The target is a C-type lectin domain-containing protein from Poecilia.

Target sequence: TCSSSGLFCNVCPLGWTWFQDRCYLFVGTELDWAEAEQYCISHGGNLASIHNREEYAFIRNLIFHVAGNNRRTWVGGYDAVEEGTWQWSDGSRNDFTMWGSGEPNNLNTENCMEINVNEQDCVSDVVCDRNNAFICKRHP

Starting minibinder sequence: DLSEEEIEELNEELQEEIMKGKLSPEEIVEVGKEVGFSDEEIEELIELVEQYRKHPQPFDWVLQLKVNFNLSQEEAVKIVEKLIKAAQ

Here is the predicted structure of the unmutated complex.
């Protein structure tokens, strides 16, 4: 909520878009995953978790309409604690499978999740020190 | 071909009408049907308007519609214009 104002304050900050009681921001500045996460945290959120196909479609639409293309983009997934065990940086449940064909590809390095690989509808794991645009997600 | 400033003016005008309590669900349904929205898309538009009815700040309606409904800028602008007209 927007603090003590109750129901009137369930809207997103200026510049963010709204979907299903959450706020989303596409940031075209390319940062590594950790820097992108810190940016989102500094703005009250996290790199975006994704929990259903409608949310995924919304995020892809946001990227397309703000960036003008299907820009390769960080989201909040990582498997840094245990290889193959994917978690969302915002702490939400990992309850949705969206991997592209052949993904994740079982690399032995800690990996981070990106979408729009090759400007296509493809979700993949990559080394986390790559620089990408990113999506932040927060509560209204 | 509207400028960024003209789009901002449209966004502000729509937000002002919404904050005044204008734009009934029935009017939103009429606009939605006119532009070819499904029943689900119309319900999403109604929810969006109600969510932002009390928003005191400028809101980028054109961008929000483009993203929620996967529209070109021209299509989103046309819908904003129709919503403003329906509210008046």
């Amino acid at each position: 909520t927007c603090s003590s104002s109750g129901l009137f304050c369930n809207v997103c900050p200026l510049g963010w878009t709204w979907f299903q009681d959450r706020c989303y921001l596409f940031v075209g500045t390319e940062l590594d995953w950790a820097e992108a996460e810190q940016y989102c945290i500094s703005h009250g959120g996290n790199l975006a978790s994704i929990h259903n196909r409608e949310e995924y479609a919304f995020i892809r639409n946001l990227i397309f309409h703000v960036a003008g293309n299907n820009r390769r983009t960080w989201v909040g997934g990582y498997d840094a604690v245990e290889e193959g065990t994917w978690q969302w940086s915002d702490g939400s449940r990992n309850d949705f499978t969206m991997w592209g064909s052949g993904e994740p590809n079982n690399l032995n390095t800690e990996n981070c999740m990106e979408i729009n690989v090759n400007e296509q509808d493809c979700v993949s794991d990559v080394v986390c020190d790559r620089n990408n645009a990113f999506i932040c997600k927060r509560h209204p | 071909d509207l400028s960024e400033e003209e789009i901002e003016e449209l966004n502000e005008e729509l937000q002002e009408e919404i904050m005044k309590g204008k734009l009934s669900p029935e009017e939103i349904v009429e606009v939605g049907k006119e532009v070819g929205f499904s029943d689900e898309e119309i319900e999403e538009l109604i929810e969006l308007v109600e969510q932002y009815r009390k928003h005191p700040q400028p809101f980028d309606w054109v961008l929000q519609l483009k993203v929620n409904f996967n529209l070109s800028q021209e299509e989103a602008v046309k819908i904003v214009e129709k919503l403003i007209k329906a509210a008046q």

All structures and outcomes here come from computation, and none has been measured.

The complex between the target and the V67A variant is predicted to be less tight than with the starting design, which serves as the baseline. In helix 4 of the binder, V67 rests against target F58, N61 and L62, and its backbone hydrogen bonds to N61. With alanine, the binder cannot be placed reliably. A methyl group is probably too small to cover this largely hydrophobic patch, and V67 stays.

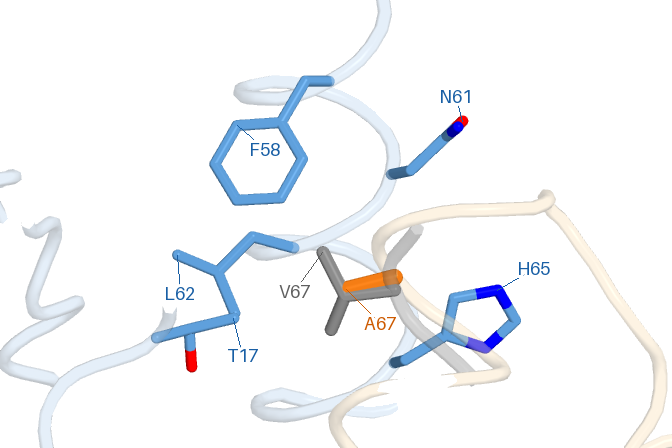
Binder replacement V67A near target F58, N61 and L62, with the old side chain in gray, the new one in orange and target residues in blue. In every panel, a dashed line is a polar contact in that particular model; the description keeps to bonds found in a majority of the models.

When P58L is applied, binding is expected to weaken. Binder loop residue P58 only grazes target L14, whereas leucine packs against it. Elsewhere, however, binder Q51 and Y52 lose their hydrogen bonds to the backbone of target N10 and C12, and binder L63 leaves target T17. Proline's rigidity may hold the loop in a shape that supports those contacts, so the baseline keeps P58.

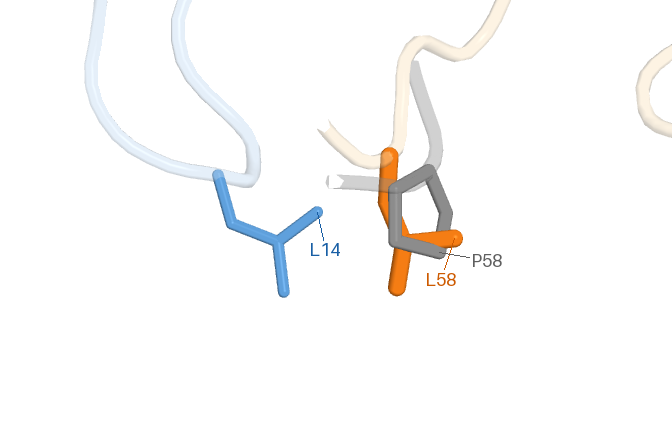
Binder replacement P58L beside target L14.

Checked in silico, L63Y looks like a large downgrade. Binder L63, in helix 4, lies against target T17, and the tyrosine variant has no dependable binding mode. The space may be too confined for an aromatic ring. The replacement is dropped.

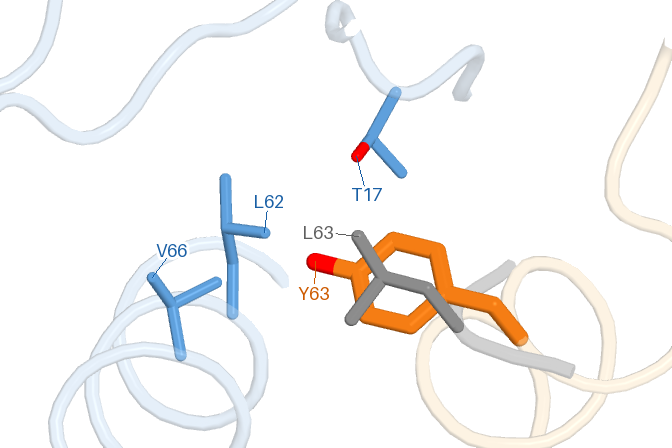
Binder replacement L63Y with target T17, L62 and V66.

For L63K, the predicted outcome is a large loss of affinity. Leucine's contact with target T17 again gives way to an uncertain placement of the binder. Lysine is flexible and charged, quite unlike tyrosine, which suggests that the site prefers a compact, nonpolar side chain. L63 remains.

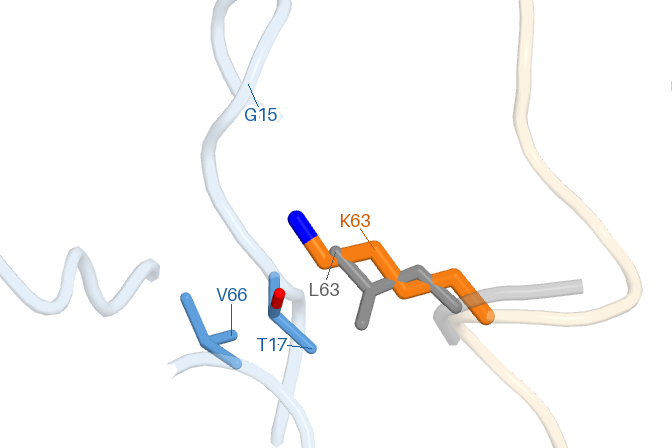
Binder replacement L63K with target G15, T17 and V66.

The binder is changed by Q64K, and modelled binding is severely impaired. From helix 4, Q64 contacts target T17 and W18 and hydrogen bonds to the W18 backbone. The lysine variant yields no trustworthy complex. A neutral amide can both donate and accept hydrogen bonds, and probably suits this target strand better than a charged amine that only donates. Q64 is kept.

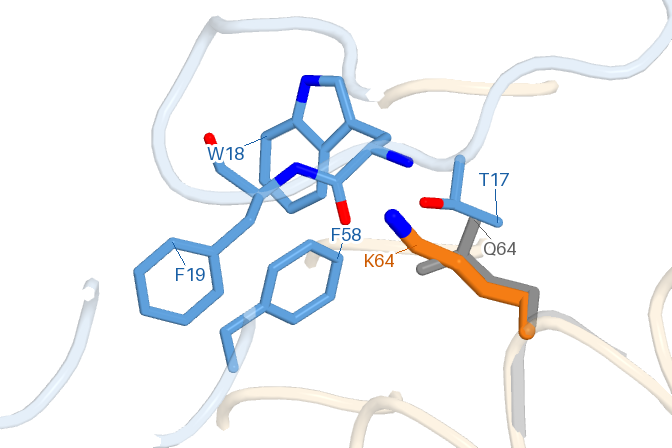
Binder replacement Q64K, laid onto the baseline pose, with target T17, W18, F19 and F58.

It seems from the prediction that the Q51Y variant binds less strongly than the baseline. Binder Q51, in helix 3, hydrogen bonds to the backbone of target N10 and leans on target W18. Tyrosine keeps both interactions, adds a hydrogen bond to the backbone of target V11, and packs against N10 and V11. Other contacts appear too, including a hydrogen bond from binder Q57 to the backbone of target C12. Yet binder Y52 loses its own bond to that backbone, and binder L63 and Q64 come off target T17. The ring may gain its contacts by displacing more useful ones, and Q51 stays.

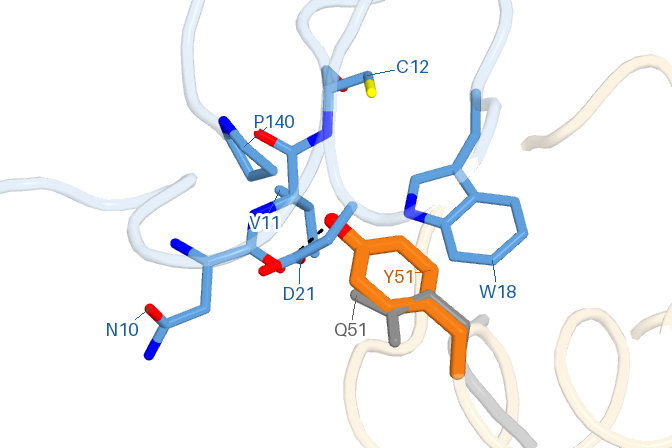
Binder replacement Q51Y among target N10, V11, C12 and W18.

The V67K complex is predicted to be far less tight than the baseline. Valine's fit against target F58, N61 and L62 is replaced by no well-defined arrangement. Burying a charge beside phenylalanine and leucine is likely costly. Together with the alanine result, this suggests a need for both nonpolar character and sufficient size. The baseline is unchanged.

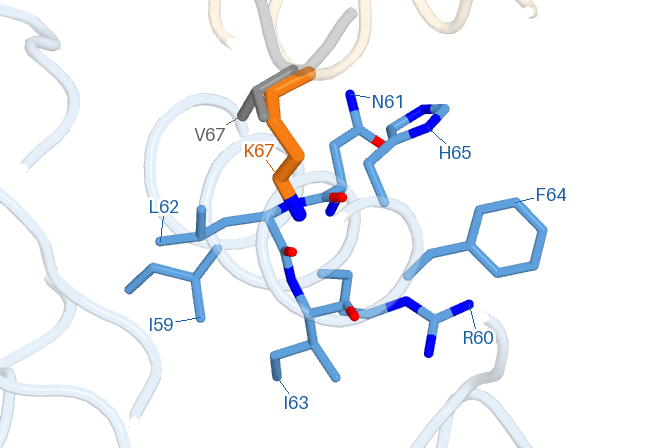
Binder replacement V67K, laid onto the baseline pose, near target N61, L62 and H65.

When L71V is applied, binding is expected to strengthen greatly. Binder position 71 lies in the loop after helix 4, and both leucine and valine only brush target H65, so the contacts do not explain the gain. The smaller, beta-branched residue might help position the neighboring interface residues. L71V becomes the baseline.

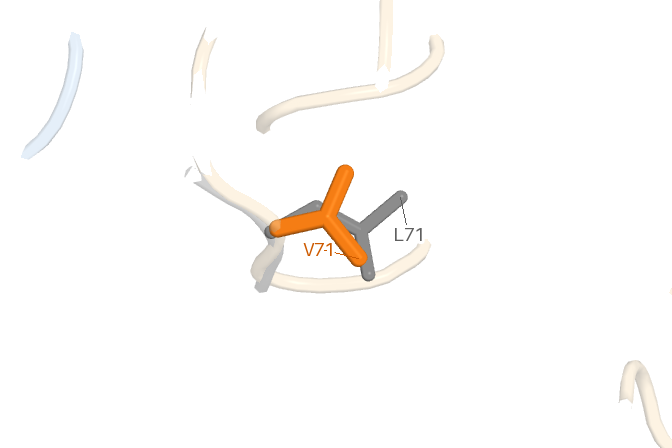
Binder replacement L71V, with no target residue close enough to be drawn.

Checked in silico, F59L looks like a downgrade. Binder loop residue F59 makes only glancing contact with target L14, W16 and W18, and leucine retains just the touch on W16. No firm contact is lost, so the cause is unclear, although the ring may fill space or support the loop. F59 is retained.

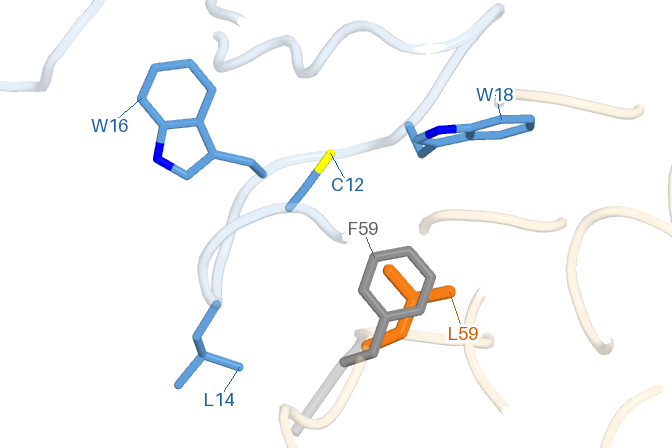
Binder replacement F59L with target C12, L14, W16 and W18.

For H55A, the predicted outcome is a probable loss of affinity. At this binder loop position, histidine and alanine both contact target V11, and the variant gains a hydrogen bond from binder Q57 to the backbone of target C12. These contacts offer no clear reason for a loss, though alanine presumably covers less surface. The replacement is not carried forward.

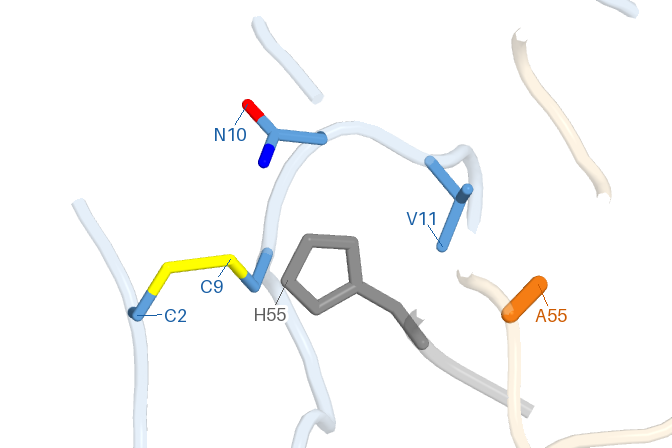
Binder replacement H55A near target C9, N10 and V11.

The binder is changed by L63M, and a large impairment of computed binding follows. Methionine lies against target V66, where leucine met target T17. Binder V67 picks up contact with T17, while binder E47 loses target W18. Even a hydrophobic substitute fares badly, so leucine's branched shape probably matters as well as its lack of polarity. L63 stays.

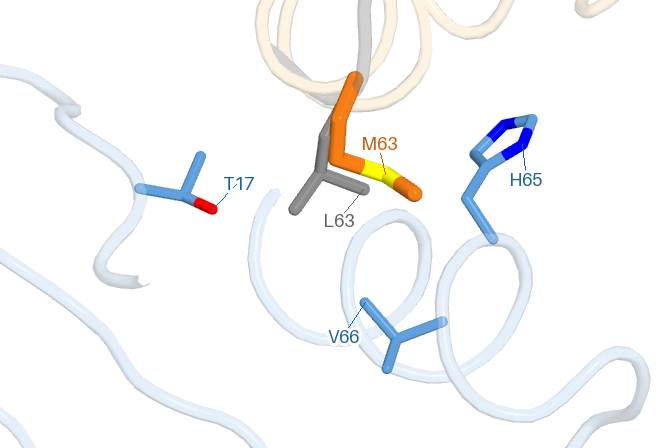
Binder replacement L63M with target T17, H65 and V66.

In the model, the N68Q variant seems to bind more strongly than the baseline. At this position in binder helix 4, either amide only skims target W18 and F58. The new contacts lie elsewhere: binder H55 packs against target N10, and binder Q57 hydrogen bonds to the backbone of target C12. The extra methylene may adjust how the binder sits, though the Q57 bond also appears in the weaker-modelled Q51Y variant and is unlikely to be the whole explanation. The baseline is now N68Q/L71V.

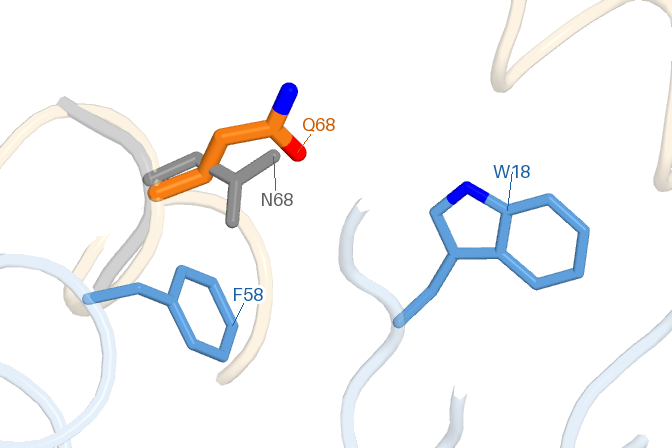
Binder replacement N68Q beside target W18 and F58.

With H55A made on this baseline, the complex is predicted to be less tight. Binder H55 now hydrogen bonds to target N10 and packs against target N10 and V11, while alanine keeps only the V11 contact. Histidine has more to lose in this setting, which may be why the result is clearer than before. Alanine is again set aside.

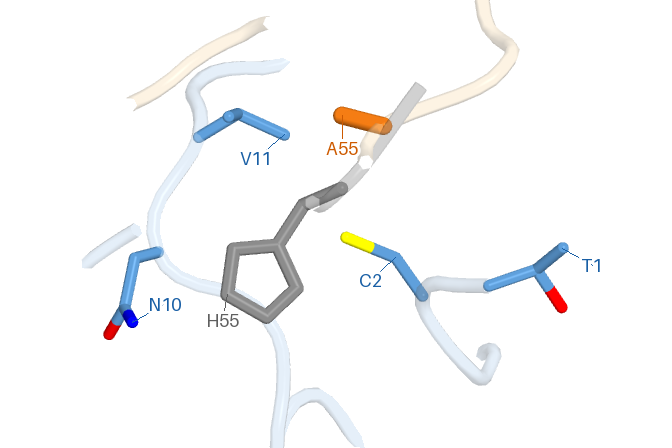
Binder replacement H55A with target T1, C2, N10 and V11.

When H55Y is applied, binding is expected to strengthen. Tyrosine preserves the hydrogen bond to target N10 and the packing against target N10 and V11. Binder Q51 gains packing with N10, while binder Q64 loses its contact with target T17. A larger ring that still carries a polar group plausibly covers this target loop more fully. The baseline becomes H55Y/N68Q/L71V.

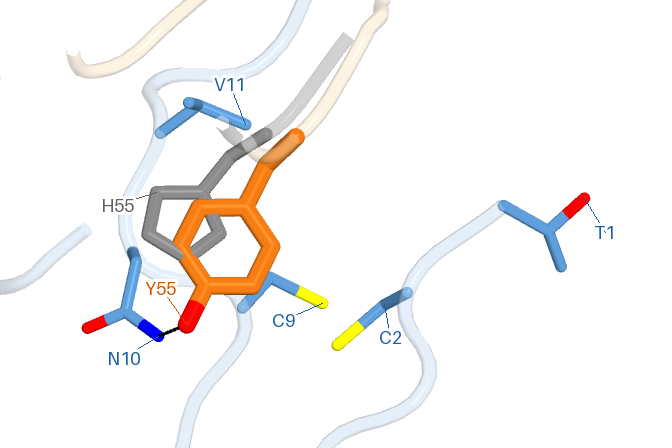
Binder replacement H55Y near target C9, N10 and V11.

Checked in silico, P58E looks like a downgrade. In this baseline, binder P58 sits against target L14, and glutamate does too. Binder E47 and Q64 regain contact with target W18 and T17, respectively, but binder Q51 loses its packing with target N10. A carboxylate is a poor partner for a hydrophobic side chain, yet P58L also fares worse, so losing proline's constraint on the loop may be the shared cause. P58 is kept.

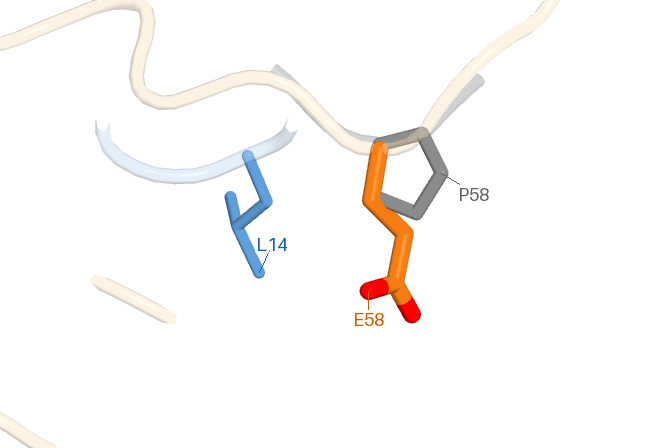
Binder replacement P58E beside target L14.

For Y55Q, the predicted outcome is a loss of affinity. Glutamine still reaches target V11 but gives up both the hydrogen bond and the packing with target N10. Polarity alone appears insufficient: of the residues tried here, only the rings of histidine and tyrosine engage N10. The baseline keeps Y55.

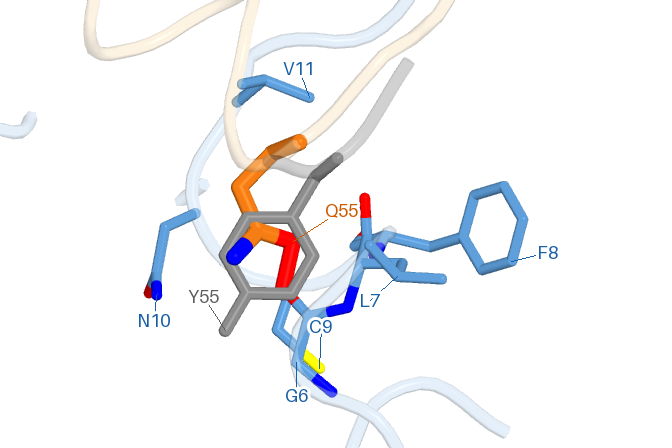
Binder replacement Y55Q with target F8, C9, N10 and V11.

The binder is changed by Y52E, and predicted binding is greatly impaired. In helix 3, Y52 packs against target V11 and hydrogen bonds to the backbone of target C12. Glutamate hardly reaches V11 and makes no such bond. Binder L48 also loses target W18, and binder Q51 stops packing against target N10. The shorter, charged side chain probably cannot stand in for either the ring's surface or its hydroxyl donor. Y52 remains.

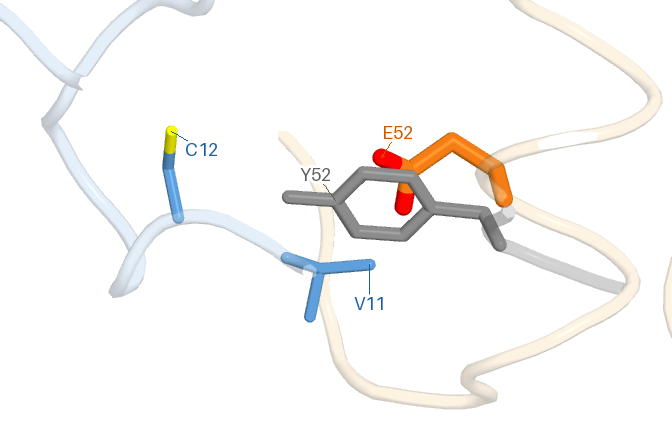
Binder replacement Y52E beside target V11 and C12.

It seems from the computation that the P56R variant binds far less strongly than the baseline. Neither residue at this binder loop position has a lasting contact with the target, but neighboring binder Y55 loses its hydrogen bond to target N10. Proline may act indirectly, shaping the loop so that the tyrosine points toward its partner. The replacement is dropped.

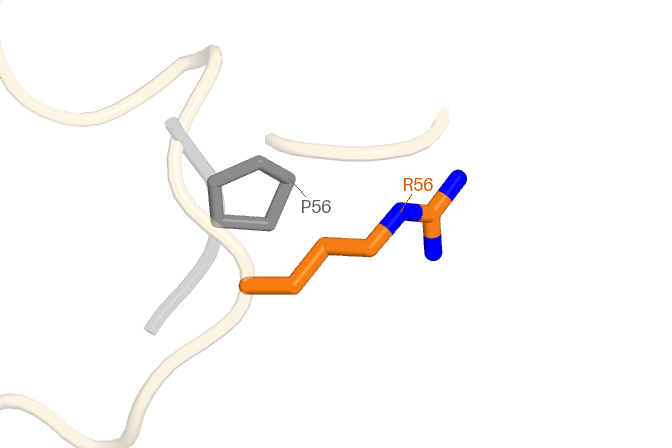
Binder replacement P56R, with no target residue near enough to be shown.

The best design overall is H55Y/N68Q/L71V. It is predicted to bind far better than the starting design, and its interface is modelled with confidence.

Final sequence: DLSEEEIEELNEELQEEIMKGKLSPEEIVEVGKEVGFSDEEIEELIELVEQYRKYPQPFDWVLQLKVQFNVSQEEAVKIVEKLIKAAQ

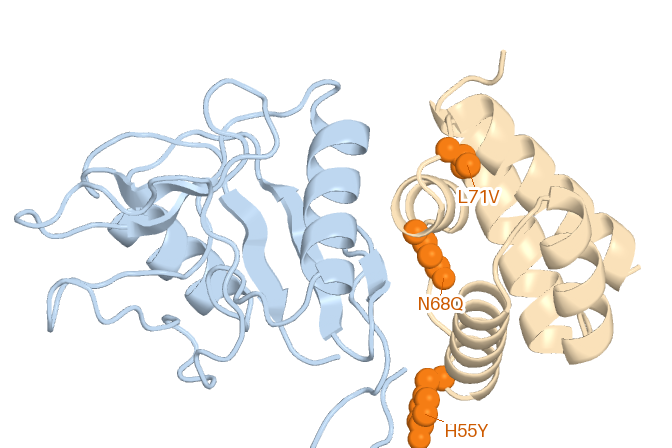
The whole final complex, with the target in pale blue, the binder in pale orange and the side chains changed by H55Y/N68Q/L71V as orange spheres.

The predictions favor a binder that spans three parts of this target. At the target loop from N10 to L14, they favor aromatic side chains that can also hydrogen bond: binder Y52 reaches the C12 backbone, binder Y55 bonds to N10, and both lie against V11. At the target strand, they favor binder L48 against W18 and a leucine at binder position 63 against T17, with binder Q51 and Q64 packing on W18 while bonding to the target backbone. At the target helix, they favor a compact hydrophobic residue, binder V67, against F58, N61 and L62. Binder K66 and N70 add hydrogen bonds to target H65, although neither is tested by replacement, nor is L48.

Binder positions with little direct contact matter too. The predictions prefer F59, Q68 and especially V71, along with the prolines at 56 and 58, which probably shape the loop. They disfavor the charged residues tried at binder positions 52, 56, 58, 63, 64 and 67, a smaller side chain at 67, loss of the ring at 55, tyrosine at 51, and even methionine at 63. An added local contact is no assurance of better predicted binding when it comes at the cost of hydrogen bonds and packing elsewhere.